# Side-chain swaps in a nanobody modelled against a Teredinibacter globin

The target was a globin from Teredinibacter.

Target sequence: MNHSADFNDSFERNISNNYEMFFQAFYESFQAKSPEIKAVFQNTEKSRRHEMLEDSILMLMECSLNHAPSEHICRLAEFHRERGIPEAMYDVWLESLVETLYRLDAEFTAAEEEAWRAVLLPGISYMRQHAY

Starting nanobody, numbered sequentially along the chain: QVQLVESGGGLVRTGGSLRLSCAASGSIYGINRMKWYRQAPGLQREWIATIRYRAPDEYASSVEGRFTGSRENEETVYLYLNNLEPEDTAVYYCEVTDKVDGETYWGQGTQVTVSS

Predicted complex (target, then binder):
């Protein structure tokens, strides 16, 4: 909650008001990190990839708001485990997201970065504990 | 399993209006978007709108300005059809995609018939 305004303001600028460009830039960055990541998405349509990222962010936000893992986060952890998604990919995903925010949003600040990490990390931590 | 139920279709004169609804039930726990499609006789199913939770709604050019979506709650979306024309005659479907596994679910459809 202490990060709520910083998160919501930057979310509005980047997700609510720059949807297509933000998600396209994210996947360009994320897929460039390694051949393994690129392979995960090579058979997924662009529009579906954008929806997957949107849903992931919203599920992690829900986890943070409720101070508990949702059924969706539990299902996602199982889905990733069944597909052999390596634990390190969560770190690369989060860093790619932060990099994209800095790259596209001239107003993005260190306080806002701290807010995004505070909001998203609880759900990521839960998935690590239950997938590995 | 996810179940989707469209309703609100009917017969209306050119220039008239209808409100369609799509209600989800079952295993879905909150919906981030609902998509609307329609299928006119003899044609392929056509996307017409995406109603999103925290991102902009999107409309096909053929309906933009005439059709407006709104979200009633996490599981129900409305589509307001205004200034209807005979070419809007179709079965209207809603569609959702499971947040986790990407499986797509469709309703049975609701018939909209626009008379001249």
């Amino acid at each position: 909650m202490n990060h709520s305004a910083d998160f919501n303001d930057s979310f509005e600028r980047n997700i609510s008001n720059n949807y297509e460009m933000f998600f396209q830039a994210f996947y360009e960055s994320f897929q460039a990190k390694s051949p393994e990541i690129k392979a995960v998405f090579q058979n997924t349509e662009k529009s579906r990839r954008h929806e997957m990222l949107e849903d992931s962010i919203l599920m992690l936000m829900e986890c943070s708001l409720n101070h508990a893992p949702s059924e969706h986060i539990c299902r996602l952890a199982e889905f990733h485990r069944e597909r052999g998604i390596p634990e390190a990919m969560y770190d690369v995903w989060l860093e790619s997201l932060v990099e994209t925010l800095y790259r596209l949003d001239a107003e993005f600040t260190a306080a806002e970065e701290e807010a995004w990490r505070a909001v998203l990390l609880p759900g990521i931590s839960y998935m690590r504990q239950h997938a590995y | 399993q996810v179940q989707l139920v469209e309703s609100g279709g009917g017969l209306v004169r050119t220039g008239g209006s209808l409100r369609l609804s799509c209600a989800a039930s079952g295993s879905i726990y909150g919906i981030n978007r609902m998509k609307w499609y329609r299928q006119a006789p003899g044609l392929q199913r056509e996307w017409i709108a995406t109603i999103r939770y925290r991102a902009p709604d999107e409309y096909a050019s053929s309906v933009e300005g005439r059709f407006t979506g709104s979200r009633e709650n996490e599981e129900t979306v409305y589509l307001y059809l205004n200034n209807l024309e005979p070419e809007d005659t179709a079965v209207y479907y809603c569609e959702v995609t499971d947040k986790v596994d990407g499986e797509t679910y469709w309703g049975q459809g609701t018939q909209v018939t626009v008379s001249s």

All structures were computed models of target and binder, and all binding outcomes were predictions rather than measurements.

## 1. p.Asn32Tyr

Grafting p.Asn32Tyr onto the starting design, the initial reference, greatly loosened its predicted grip on the target. Asn32, in CDR1, had hydrogen-bonded to target Asp55 and rested against target Leu58. The variant could not be placed reliably on the globin. A bulky ring plausibly did not fit where a short amide had, and the swap was discarded.

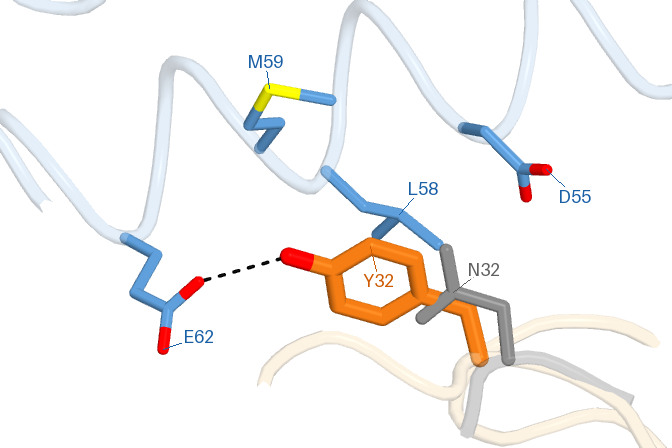
The p.Asn32Tyr site, with the old side chain in gray, the new in orange, and target Asp55, Leu58, Met59 and Glu62 in blue. Only one of the repeated predictions is pictured each time, with dashes for its possible hydrogen bonds; the text counts only contacts that most of the models share.

## 2. p.Arg54Asn and p.Asp101Ile

Per the model, binding after p.Arg54Asn and p.Asp101Ile moved downward relative to the reference. Arg54, in CDR2, had lain against target Phe11, with a backbone hydrogen bond to target Ser16. Asp101, in CDR3, had formed a salt bridge with target Arg75 and touched target Phe79. Lost reach or lost charge could have been responsible, but the variant's position was too uncertain to tell. Neither swap was kept.

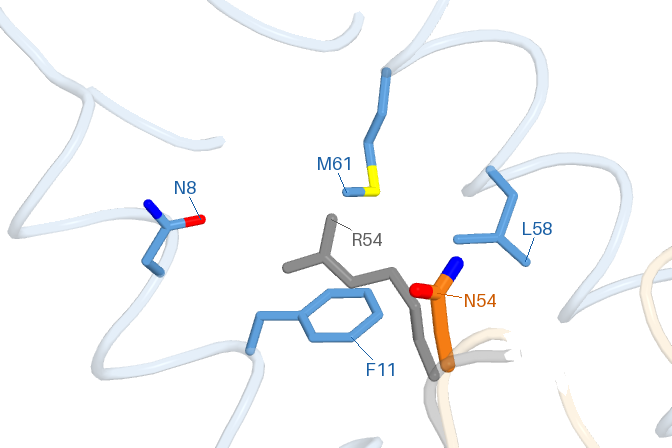
The p.Arg54Asn swap laid onto the reference pose, with target Asn8, Phe11, Leu58 and Met61.

## 3. p.Arg33Asn and p.Asp98Gln

The variant with p.Arg33Asn and p.Asp98Gln was predicted to bind far less strongly than the reference. Arg33, in CDR1, had formed salt bridges with target Glu51, Glu54 and Asp55, despite the nearby positive charge of target Arg48. Asp98, in CDR3, had paired with target Arg75. No dependable complex emerged, perhaps because neutral amides could not replace these charge pairs, and the reference stood.

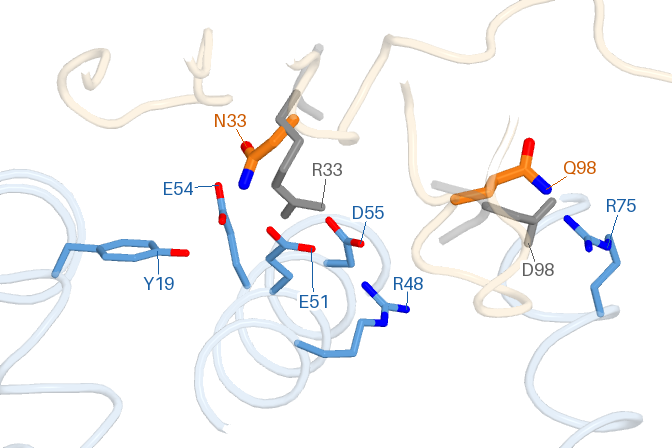
The p.Arg33Asn and p.Asp98Gln swaps laid onto the reference pose, with target Arg48, Glu51, Glu54, Asp55 and Arg75.

## 4. p.Arg52Tyr and p.Gly102Pro

Introducing p.Arg52Tyr and p.Gly102Pro into the reference sharply weakened its modelled grip. Arg52, in CDR2, had leaned on target Tyr19, while Gly102, in CDR3, had only grazed target Arg48. The variant had no trustworthy orientation and was dropped. Tyrosine may have fitted poorly in place of a flexible cation, or proline may have distorted the loop.

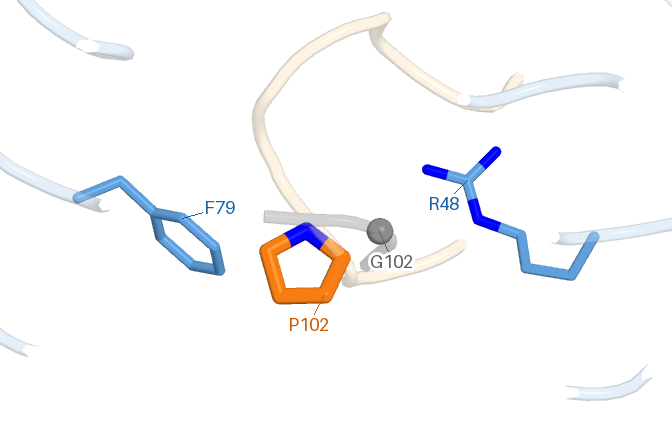
The p.Gly102Pro swap laid onto the reference pose, with target Arg48 and Phe79.

## 5. p.Ala55Glu and p.Asp98Asn

Computed binding after p.Ala55Glu and p.Asp98Asn fell far below that of the reference. Ala55, in CDR2, had touched target Tyr19, and glutamate would have brought negative charge near target Glu54. Asparagine preserved the shape of binder Asp98 but not the charge that paired with target Arg75. With no reliable placement of the variant, both explanations remained inferences. The pair was set aside.

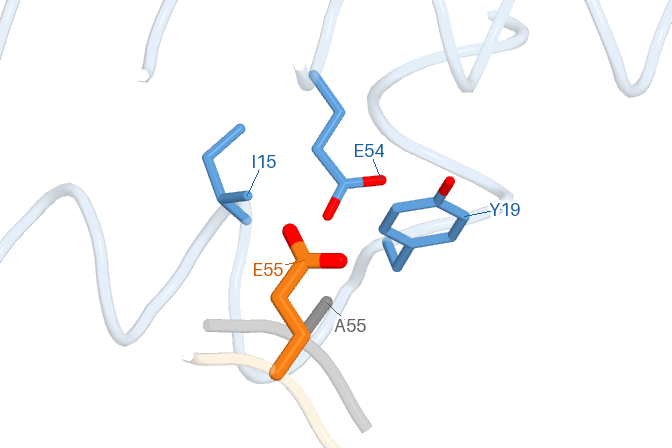
The p.Ala55Glu swap laid onto the reference pose, with target Ile15, Tyr19 and Glu54.

## 6. p.Tyr29Ser and p.Ala55Ile

The variant with p.Tyr29Ser and p.Ala55Ile was expected to bind more strongly, and it became the reference. In CDR1, the packing of Tyr29 against target His72 gave way to a backbone hydrogen bond between Ser29 and the same histidine. Whereas binder Ala55 had reached only target Tyr19, Ile55 also met target Ile15 and Glu54. Nearby, binder Arg33 settled against target Glu54, and binder Arg54 against target Met61. The larger hydrophobic side chain probably filled space that alanine had left open, although its contribution could not be separated from that of the serine.

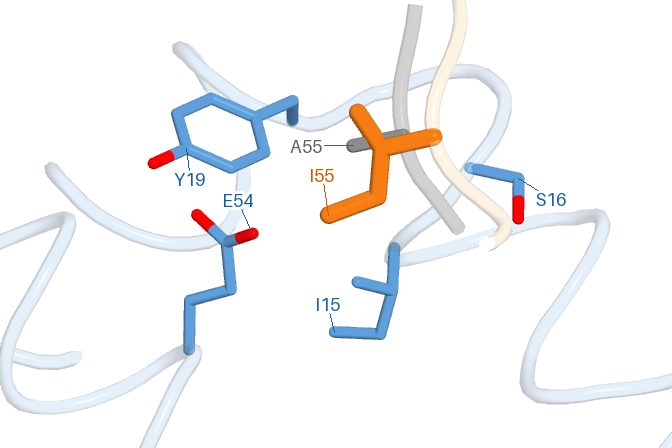
The p.Ala55Ile swap with target Ile15, Ser16, Tyr19 and Glu54.

## 7. p.Ile55Val and p.Gly102Leu

Grafting p.Ile55Val and p.Gly102Leu onto the new reference greatly loosened its predicted hold. Binder Val55, one carbon smaller, kept target Tyr19 but lost Ile15 and Glu54. Binder Arg33 also lost its packing against target Glu54, and binder Arg54 lost both a hydrogen bond to target Asn8 and contact with target Met61. Leu102, in CDR3, reached target Met52. The losses suggested that position 55 was underfilled, though leucine could also have strained its loop. Both swaps were rejected.

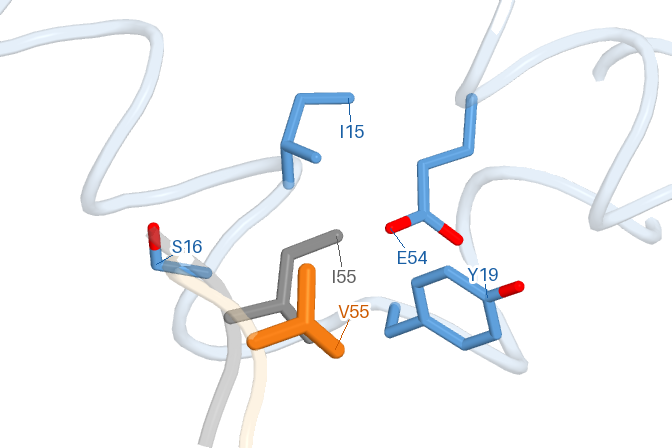
The p.Ile55Val swap with target Ile15, Ser16, Tyr19 and Glu54.

## 8. p.Asp98Thr and p.Val100Pro

Per the model, binding after p.Asp98Thr and p.Val100Pro dropped steeply, leaving the reference in place. In CDR3, Thr98 lost the salt bridge to target Arg75 and found no lasting partner. Pro100 retained valine's contacts with target Arg75, Leu76 and Phe79, but not His72, and neighbouring binder Lys99 withdrew from target Met59 and His72. Binder Arg33 traded packing against target Glu54 for a hydrogen bond to the backbone of target Glu51. Lost charge, a stiffened loop or both may have been the cause.

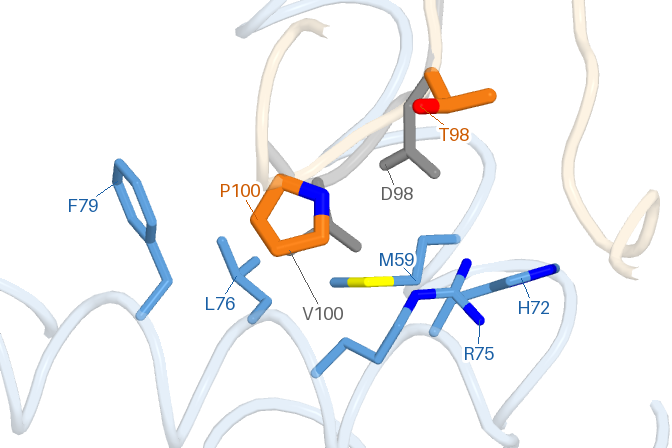
The p.Asp98Thr and p.Val100Pro swaps with target Met59, His72, Arg75, Leu76 and Phe79.

## 9. p.Thr97Trp

The p.Thr97Trp variant was predicted to bind less strongly than the reference and was not retained. Thr97, in CDR3, had scarcely reached target Arg48, whereas tryptophan lay against Arg48, Glu51 and Met52. New hydrogen bonds joined binder Gly30 to target His72 and binder Lys99 to target Ser56. However, binder Lys99 and Val100 no longer packed against target His72, nor binder Arg33 against target Glu54, and binder Glu74 approached the like charge of target Glu62. The large ring apparently gained its contacts by shifting the rest of the interface.

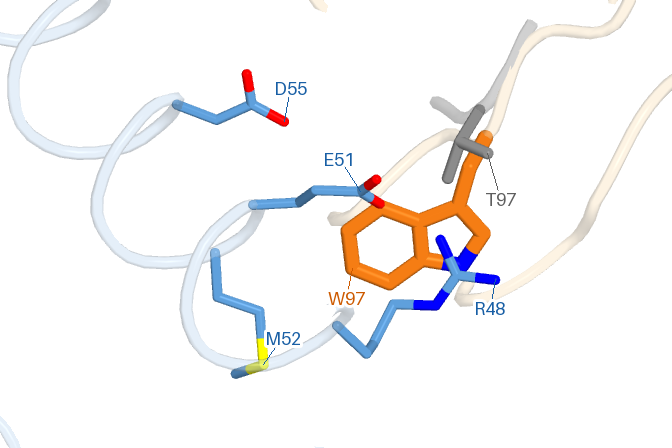
The p.Thr97Trp swap with target Arg48, Glu51, Met52 and Asp55.

## 10. p.Arg33Tyr and p.Arg54Asn

Placing p.Arg33Tyr and p.Arg54Asn in the reference severely weakened its computed grip. Binder Arg33 had bridged to target Glu51, Glu54 and Asp55, while binder Arg54 had engaged target Asn8, Phe11, Ser16 and Met61. The variant yielded no convincing bound arrangement and was discarded. Tyrosine, like asparagine earlier, probably could not replace a positive charge at the acidic patch, although shortening residue 54 may have contributed.

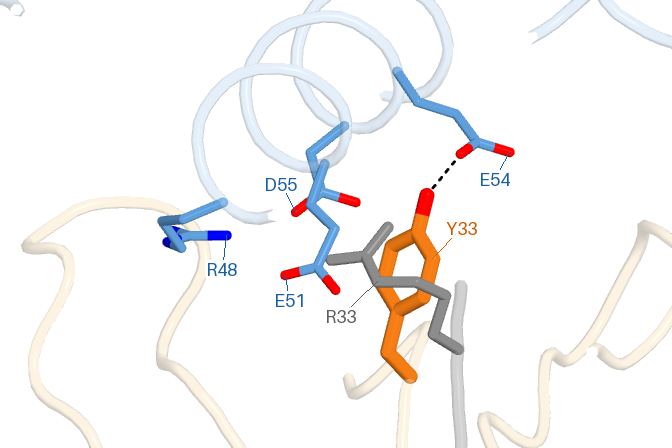
The p.Arg33Tyr swap with target Arg48, Glu51, Glu54 and Asp55.

## 11. p.Pro56Lys and p.Thr104Lys

Modelled binding after p.Pro56Lys and p.Thr104Lys moved upward, and both swaps entered the reference. Pro56, in CDR2, had rested on target Ser16, whereas Lys56 formed a hydrogen bond with it, backbone to backbone. Binder Arg52 gained a salt bridge to target Glu54, while binder Arg54 lost contact with target Met61. Replacing proline freed a backbone amide and may have let the loop seat better. Residue 104, in CDR3, made no persistent contact before or after, but a benefit from its added charge could not be excluded.

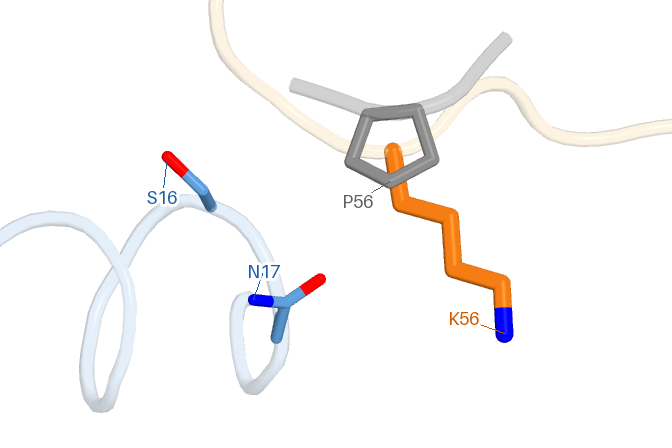
The p.Pro56Lys swap with target Ser16 and Asn17.

## 12. p.Lys99Ala and p.Asp101Thr

The variant with p.Lys99Ala and p.Asp101Thr was expected to bind less strongly, so the reference was unchanged. In CDR3, Lys99 had stretched across target Asp55, Met59 and His72, but alanine reached only Asp55. Binder Thr101 still touched target Phe79 but lacked the salt bridge to Arg75. Packing in CDR1 and CDR2 rearranged, with both gains and losses. The shorter chain and the missing charge were each plausible causes.

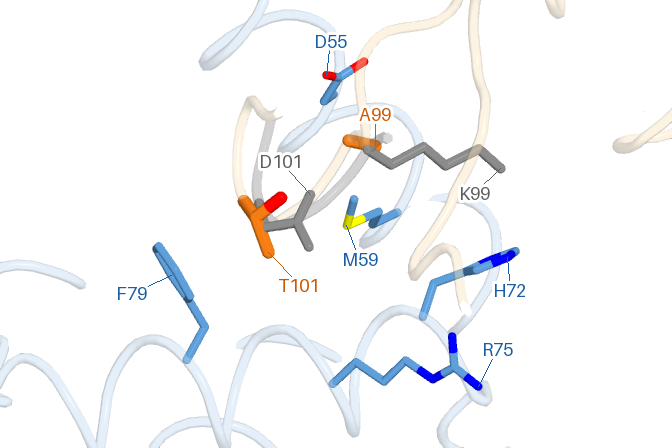
The p.Lys99Ala and p.Asp101Thr swaps with target Asp55, Met59, His72, Arg75 and Phe79.

## 13. p.Val100Ile

Grafting p.Val100Ile onto the reference left its predicted grip essentially unchanged. Isoleucine preserved this CDR3 position's contacts with target Arg75, Leu76 and Phe79 and added Met59. The largely hydrophobic patch seemed to accommodate an extra carbon without rewarding it, and valine was retained.

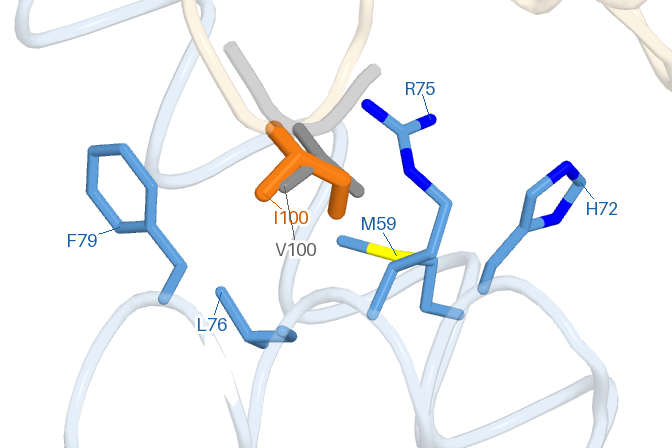
The p.Val100Ile swap with target Met59, His72, Arg75, Leu76 and Phe79.

## 14. p.Glu58Asp

Per the model, binding after p.Glu58Asp rose above that of the reference, and the swap was carried forward. Glu58, in CDR2, had sat near the like charge of target Glu20. Aspartate remained near that charge but hydrogen-bonded to target Tyr19, against which binder Lys56 now also packed. The gain therefore probably came from a better-placed carboxylate and a closer fit around the tyrosine, rather than from escaping repulsion.

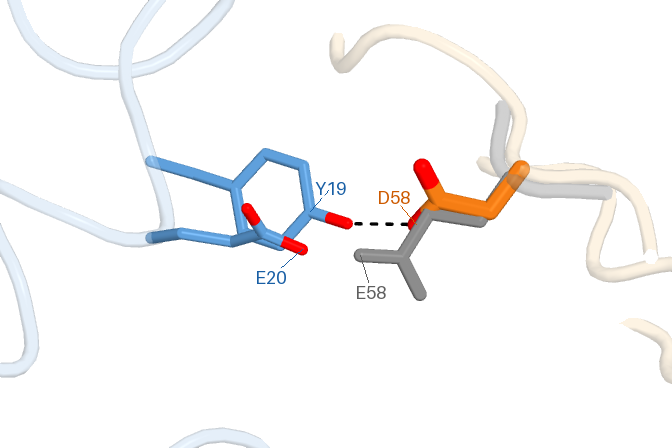
The p.Glu58Asp swap with target Tyr19 and Glu20.

## 15. p.Ile55Ser and p.Val100Lys

The variant with p.Ile55Ser and p.Val100Lys was predicted to bind far less strongly than the reference. Binder Ile55 had nestled among target Ile15, Ser16, Tyr19 and Glu54, and binder Val100 among target Arg75, Leu76 and Phe79. The variant could not be positioned with confidence and was dropped. Serine presumably left a gap in the first site, while lysine would have put positive charge on a hydrophobic surface beside an arginine.

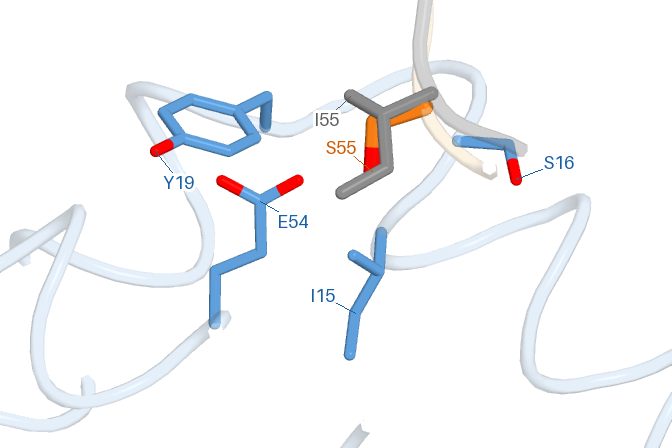
The p.Ile55Ser swap with target Ile15, Ser16, Tyr19 and Glu54.

## 16. p.Tyr53Lys and p.Asp101Thr

Adding p.Tyr53Lys and p.Asp101Thr to the reference loosened its modelled grip. Tyr53, in CDR2, had lain against target Leu58, whereas lysine found no stable partner. Binder Thr101 again kept target Phe79 but lost the salt bridge to Arg75. New contacts of binder Arg54 with target Leu58 and binder Lys56 with target Asn17 apparently did not compensate, and neither swap was adopted.

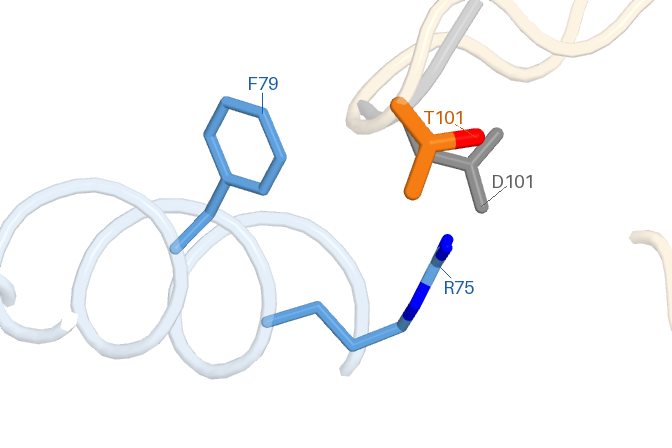
The p.Asp101Thr swap with target Arg75 and Phe79.

## The resulting design and the target's preferences

The best design was variant 14, which carried p.Tyr29Ser, p.Ala55Ile, p.Pro56Lys, p.Glu58Asp and p.Thr104Lys and was predicted to bind far better than the starting nanobody.

Final sequence: QVQLVESGGGLVRTGGSLRLSCAASGSISGINRMKWYRQAPGLQREWIATIRYRIKDDYASSVEGRFTGSRENEETVYLYLNNLEPEDTAVYYCEVTDKVDGEKYWGQGTQVTVSS

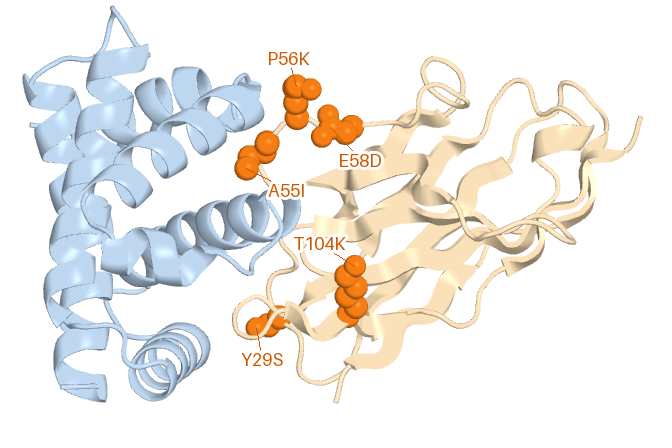
The final complex, with the target in pale blue, the binder in pale orange, and side chains differing from the start as orange spheres.

The predictions favored a binder that matched the charges on the globin's helices. The target's acidic patch of Glu51, Glu54 and Asp55 was met by binder Arg33, Lys35 and Arg52, together with the compact amide of Asn32. Target Arg75 was met by binder Asp98 and Asp101. Every variant that removed Arg33 or either aspartate fared worse, although each also carried another swap.

Around the target's Ile15, Ser16 and Tyr19, the models favored a binder with isoleucine at 55, a backbone free to hydrogen-bond at 56, and the short acid aspartate at 58, the only improvement isolated by a single swap. Elsewhere they favored keeping the binder's aromatic Tyr53, its long Arg54 and Lys99, and a branched hydrophobic residue at 100, where valine and isoleucine served about equally against target Leu76 and Phe79.

The clearest features to avoid in the binder were tyrosine at 32 and tryptophan at 97, each of which lowered predicted binding on its own. Paired swaps argued more tentatively against smaller or polar residues at 55, proline or lysine at 100, and proline or leucine in place of Gly102. Overall, the predictions favored side chains that refined the local fit while leaving the existing charge pairs intact.